User: A methionine at the very start of the chain lies beside a lysine-rich loop in the site on my target, macrophage migration inhibitory factor (MIF) from Geotoga petraea.

Target: MPYINLKGFEEDKAISEKIVSKISEITEKPKKYIMFSNEENKISFNNKSGYLLEYRQIGELEYDKKLKIVKEITKILQEKNIHPEDIYFIFDFYPRENWGWNNKLFG

Starting nanobody, numbered sequentially along the chain: QVQLQESGGGLVQAGGSLRLSCAASGNDLDEYDFGWYRQAPGKEREFVAGIDDDDTNIADSVKGRFTISRDNAKNTVYLQMNSLKPEDTAVYYCAAFNPPEDLKYWGQGTQVTVSS

Modelled complex:
Amino acid sequence: MPYINLKGFEEDKAISEKIVSKISEITEKPKKYIMFSNEENKISFNNKSGYLLEYRQIGELEYDKKLKIVKEITKILQEKNIHPEDIYFIFDFYPRENWGWNNKLFG
Amino acid sequence: QVQLQESGGGLVQAGGSLRLSCAASGNDLDEYDFGWYRQAPGKEREFVAGIDDDDTNIADSVKGRFTISRDNAKNTVYLQMNSLKPEDTAVYYCAAFNPPEDLKYWGQGTQVTVSS
Repeated sequence: MPYINLKGFEEDKAISEKIVSKISEITEKPKKYIMFSNEENKISFNNKSGYLLEYRQIGELEYDKKLKIVKEITKILQEKNIHPEDIYFIFDFYPRENWGWNNKLFG
Repeated sequence: QVQLQESGGGLVQAGGSLRLSCAASGNDLDEYDFGWYRQAPGKEREFVAGIDDDDTNIADSVKGRFTISRDNAKNTVYLQMNSLKPEDTAVYYCAAFNPPEDLKYWGQGTQVTVSS
């Protein structure tokens, strides 16, 4: 169950749907399994404002898939005139025991 | 755990029809969503259709030609493929998903070949 949080953006359903669709394609998980959240506050770095995409999931993701996510989401954000140099990505991977739902842990 | 077995693949002329079956076995099958994916030679595997209870989702490339259905009594999921084209030639895989627990299972695949 991938979880994506996008910092620095006003809520935009068209953009979030494009992102979710690309993640669904790359991970081979149905769109309904993908959690998306959005935070309007930009990150501050080196006297500049920037954008951060946080990606979390259970289990690992291959380097080539991570790179594909970075490239495809960057293309989507460029539609909003955002330069790739202002976009940061963080990937976090968890064992099932670090994931919880319905009053229990998965592991 | 869930096990999936596809059947119904084969050779068909363009414009023809096939129905694929995915027989599911295992525990708590009513908690699973199902889908069909396909992989043509030299290409990445792609989504074809999915079913969640009574809700269906069909990929744009096959919308209007393919439909998905489920027979709960038989624990079987079907992909009805109509108006087949040579570009539909692929190995078709059934998949089972349990979203809350992030579980995914694949079948072995069945070959569909559409001749022009």

Advisor: Every structure and outcome here is a model's prediction, plausible but never measured.

User: Is D33E a favourable change for binding?

Advisor: No, it is predicted to be unfavourable. Binder Asp33, in CDR1, forms a salt bridge with target Lys32. Glutamate keeps the charge, yet the mutant has no reliable pose, so the extra length may fit poorly.

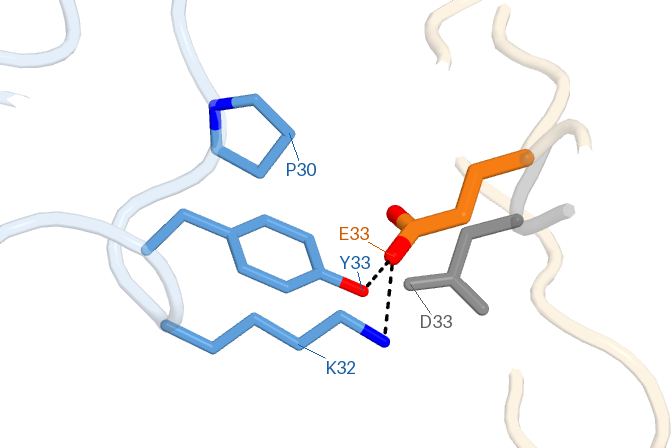
D33E, with the old side chain in gray, the new in orange, and target Pro30, Lys32 and Tyr33 in blue. Each close-up shows one of several predicted models, with close polar atoms joined by dashes; the discussion ignores those that don't recur across predictions.

User: What happens to binding with P99A?

Advisor: Predicted binding improves, making this the running best. In CDR3, alanine rests against target Tyr33 as proline did. Binder Tyr37, Asp52 and Glu101 gain contacts with target Glu28, Lys32 and Phe106 respectively, perhaps because a less rigid loop settles more easily.

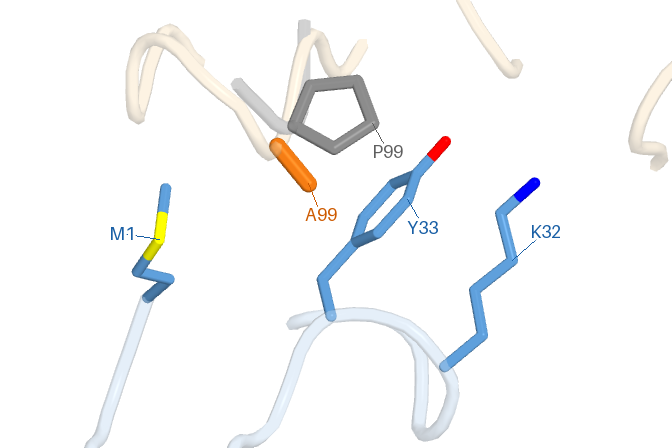
P99A beside target Met1, Lys32 and Tyr33.

User: How's binding affected by D33W?

Advisor: Very negatively, in the model. Binder Asp33 now engages both Lys32 and Tyr33 of the target. Tryptophan cannot keep the salt bridge, which may be why this mutant's placement is uncertain.

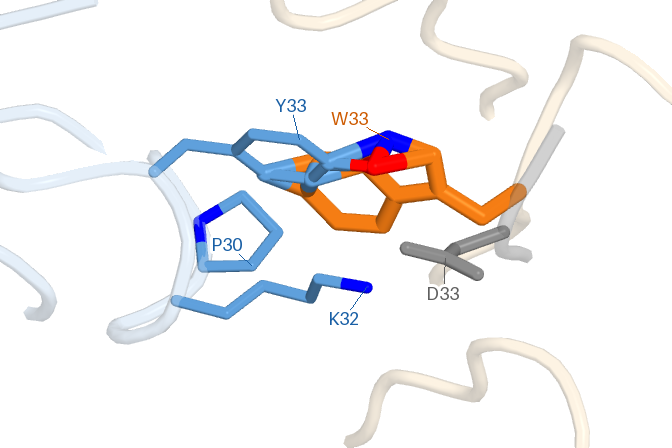
D33W beside target Pro30, Lys32 and Tyr33.

User: What's D33Y/P100I likely to do?

Advisor: It is expected to diminish binding greatly. It removes that same acid and the CDR3 proline lying against target Trp101. No dependable pose emerges, and either mutation could be responsible.

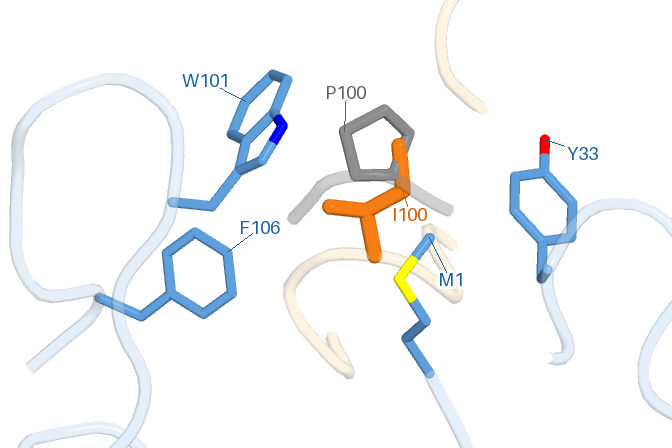
P100I near target Met1, Tyr33, Trp101 and Phe106.

User: Does D52E/A99F/P100V improve or worsen binding?

Advisor: It worsens predicted binding. The CDR2 acid paired with target Lys32 lengthens, the alanine on target Tyr33 becomes bulky, and the proline on target Trp101 goes. Crowding is possible, but there is no trustworthy pose to confirm it.

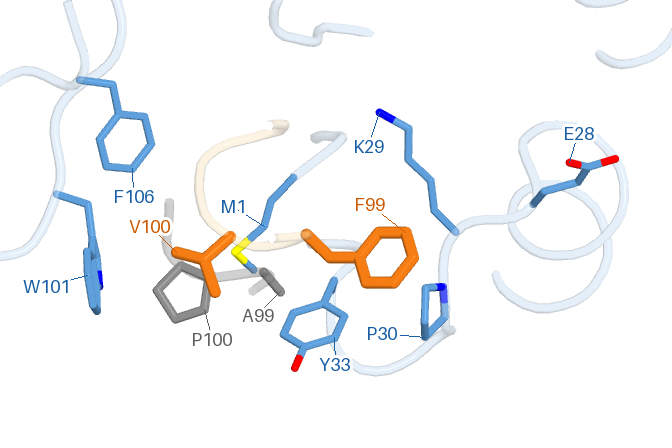
A99F/P100V near target Tyr33, Trp101 and Phe106.

User: Would F97Y/A99V/D102P be favourable?

Advisor: No, the prediction is strongly unfavourable, with no settled pose. In the running best's CDR3, Phe97 meets target Pro30 and Tyr33, and Ala99 shares that tyrosine. Binder Asp102 pairs with target Lys29, touches Ile58, and hydrogen-bonds to Met1 and Arg96. Proline lacks both its charge and its backbone NH, though all three mutations may contribute.

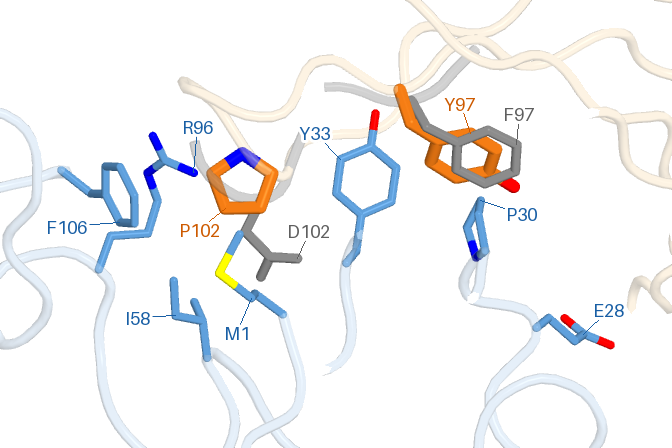
F97Y/D102P among target Met1, Pro30, Tyr33, Ile58 and Arg96.

User: What happens when the binder carries P100G/D102N?

Advisor: Computed binding deteriorates sharply, and the pose is unresolved. Glycine removes the ring against target Trp101, while asparagine removes the charge facing target Lys29. Either loss could matter.

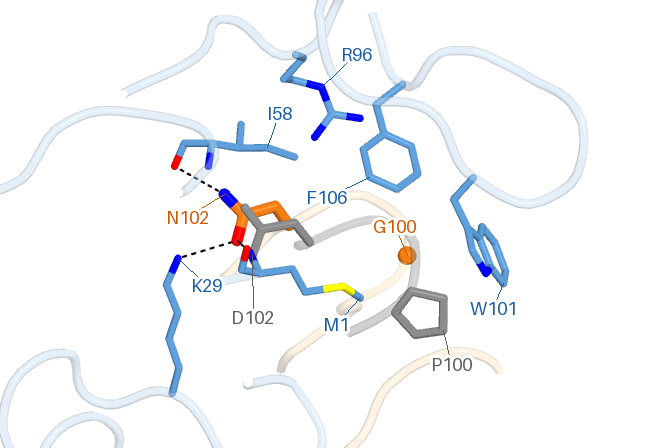
P100G/D102N near target Met1, Lys29 and Trp101.

User: How's binding affected by F97I/D102K?

Advisor: Very negatively, by prediction. The binder loses its aromatic ring against target Pro30 and Tyr33, and a positive charge replaces the partner of target Lys29. Both plausibly contribute to the lack of a convincing pose.

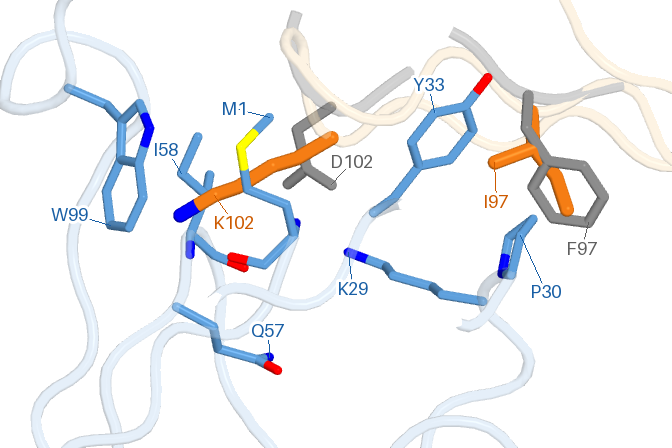
F97I/D102K laid onto the earlier design's pose, near target Met1, Lys29, Pro30 and Tyr33.

User: What's D33W/N57D likely to do?

Advisor: It is expected to enhance binding, and becomes the running best. Binder Trp33 lies against target Pro30 and Tyr33. In CDR2, Asp57 pairs with target Lys31, where asparagine had no lasting contact. Binder Asp52, Asp55 and Phe97 gain contacts too, while Asp102 loses several. Since D33W alone fares badly on the same background, N57D appears to make the difference, perhaps by supplying another anchor on the lysine-rich loop.

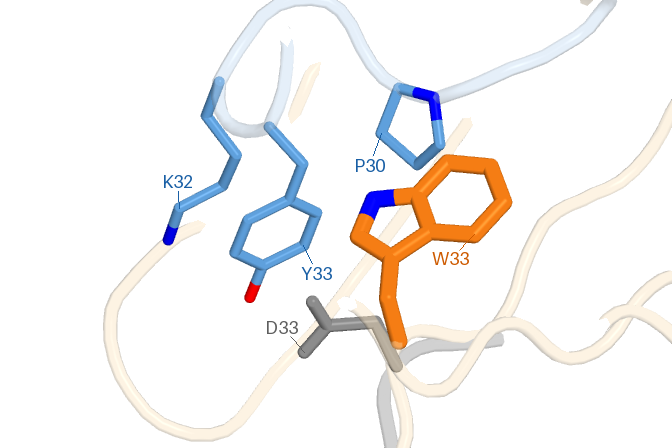
D33W with target Pro30, Lys32 and Tyr33.

User: Does P100S/E101K improve or worsen binding?

Advisor: It improves modelled binding, and both mutations carry forward. Binder position 100 moves from target Trp101 to Phe106. Binder Lys101 lies along target Arg96, replacing a backbone hydrogen bond, and Asp102 regains target Ile58. Charge hardly explains a lysine beside an arginine, so loop repacking may be responsible.

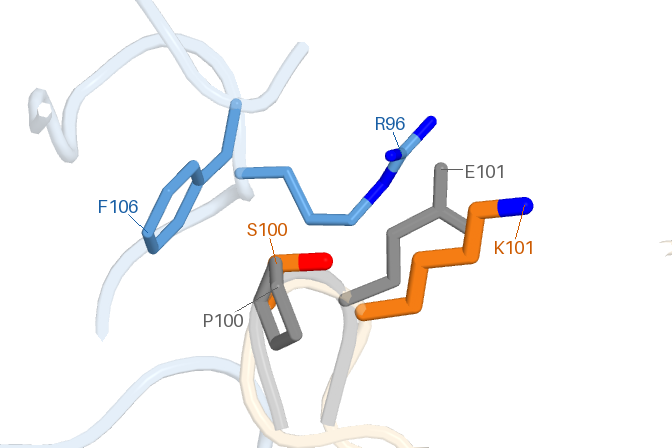
P100S/E101K near target Arg96 and Phe106, with the old binder laid onto the new pose.

User: Is W33Y/D102I favourable?

Advisor: No, it is predicted to be highly unfavourable, with no reliable placement. The ring against target Pro30 and Tyr33 shrinks, and isoleucine cannot pair with target Lys29. Losing binder Asp102 is again a suspect, though not isolated.

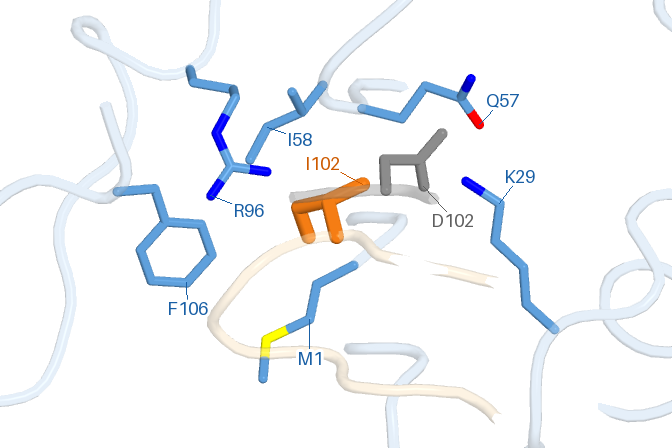
D102I among target Met1, Lys29, Ile58 and Arg96.

User: What happens with S100E/K101R?

Advisor: Predicted binding stays about level, so the running best stands. Binder Glu100 still touches target Phe106, and Arg101 still lies along target Arg96, despite their like charges being close. The preserved packing may matter more here than charge.

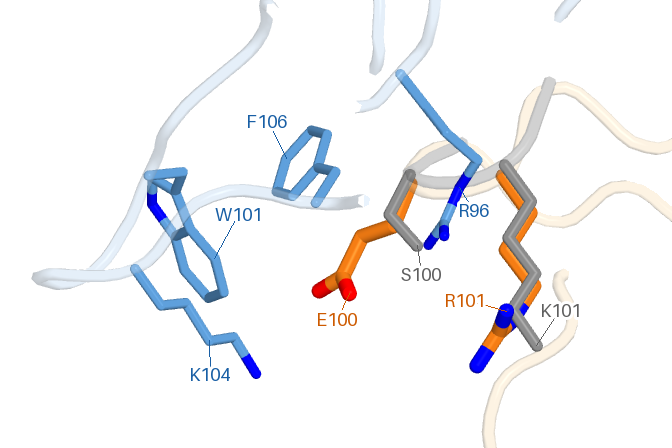
S100E/K101R near target Arg96, Trp101, Lys104 and Phe106.

User: How's binding affected by N98D/L103E/K104T?

Advisor: Positively, in the model, giving a new running best. In CDR3, Glu103 forms a salt bridge with target Arg96, where leucine had no steady partner. Binder Thr104 only grazes target Lys29, giving up lysine's hydrogen bonds to the target's Thr27 and Glu28 backbone but removing a positive charge near target Lys65. Binder position 98 has no stable contact either way.

Elsewhere, binder Asp54 gains target Lys32 and Ala99 gains target Trp101, while binder Trp33 and Asp52 lose target Tyr33 and Ser100 loses target Phe106. Better charge matching is a reasonable inference, but no single mutation can take the credit.

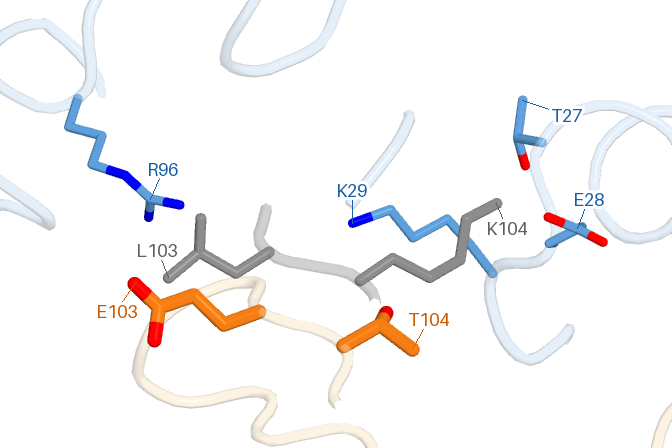
L103E/K104T beside target Thr27, Glu28, Lys29 and Arg96.

User: What's E103D/T104R likely to do?

Advisor: It is expected to diminish binding. Binder Asp103 keeps the bridge to target Arg96, and Arg104 restores hydrogen bonds to the target's Thr27 and Glu28 backbone. These contacts don't explain the decline, though the shorter acid or returning positive charge might.

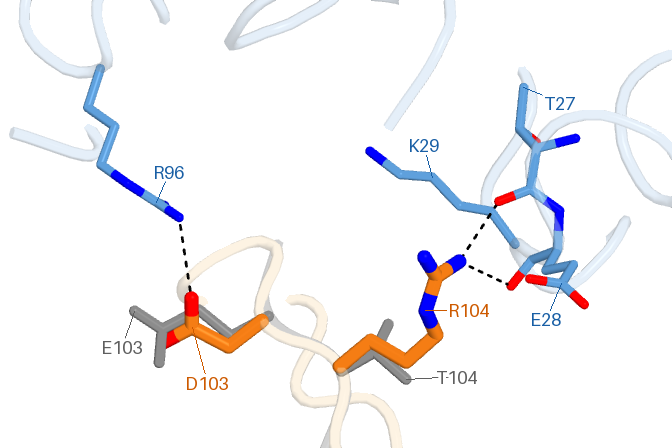
E103D/T104R beside target Thr27, Glu28, Lys29 and Arg96.

User: Does D57Q/A99M improve or worsen binding?

Advisor: It worsens computed binding. Binder Met99 keeps target Tyr33 and Trp101 and also reaches Met1, but Gln57 loses the salt bridge to target Lys31. That loss may outweigh the added packing, or methionine may be too large.

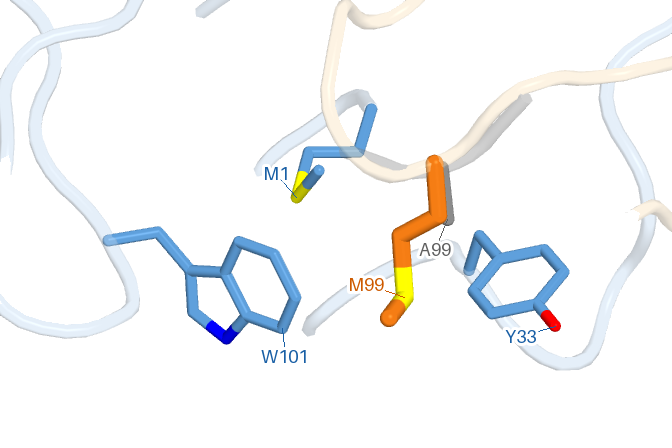
A99M beside target Met1, Tyr33 and Trp101.

User: Is L29I a favourable change?

Advisor: It is predicted to be neutral, and is not kept. Neither side chain at this CDR1 position makes lasting contact with the target.

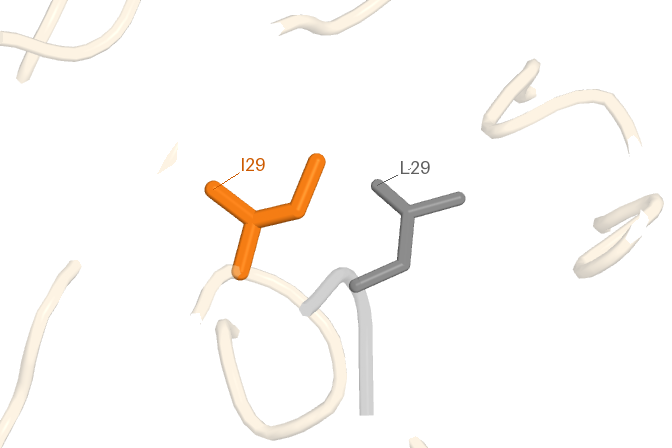
L29I, with the old binder laid onto the new pose and no target residue close enough to draw.

User: What happens with D30S?

Advisor: Modelled binding stays about level, leaving the running best unchanged. This CDR1 acid has no steady target partner, and serine finds none either.

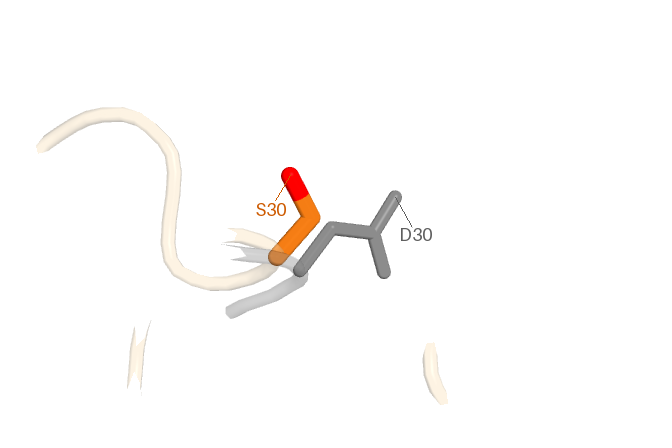
D30S, with no target residue close enough to draw.

User: Which design is best overall?

Advisor: The one carrying D33W/N57D/N98D/P99A/P100S/E101K/L103E/K104T, which has a confidently modelled interface and is predicted to bind far better than the start.

Its sequence: QVQLQESGGGLVQAGGSLRLSCAASGNDLDEYWFGWYRQAPGKEREFVAGIDDDDTDIADSVKGRFTISRDNAKNTVYLQMNSLKPEDTAVYYCAAFDASKDETYWGQGTQVTVSS

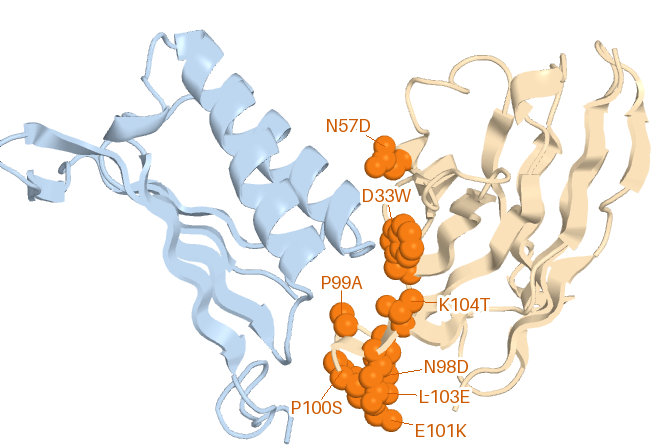
The final complex, with the target pale blue, the binder pale orange, and side chains that differ from the start as orange spheres.

User: What does this target want from a binder?

Advisor: The predictions favour acids placed against its positive side chains: binder Asp52 and Asp54 at target Lys32, Asp57 at Lys31, Asp102 at Lys29, and Glu103 at Arg96. The binder's framework adds Glu44 at target Lys68, and surrounds target Glu28 with Tyr37, Arg45 and Trp106.

For packing, they favour aromatic Phe97 over target Pro30 and Tyr33, and small Ala99 against target Tyr33 and Trp101. Binder Trp33 is favoured only alongside Asp57, while positions 100 and 101 tolerate different polar residues.

They argue against replacing binder Asp102 or Phe97, enlarging Ala99, neutralising Asp57, or restoring a positive charge at 104, although each of these warnings comes from mutants with several mutations.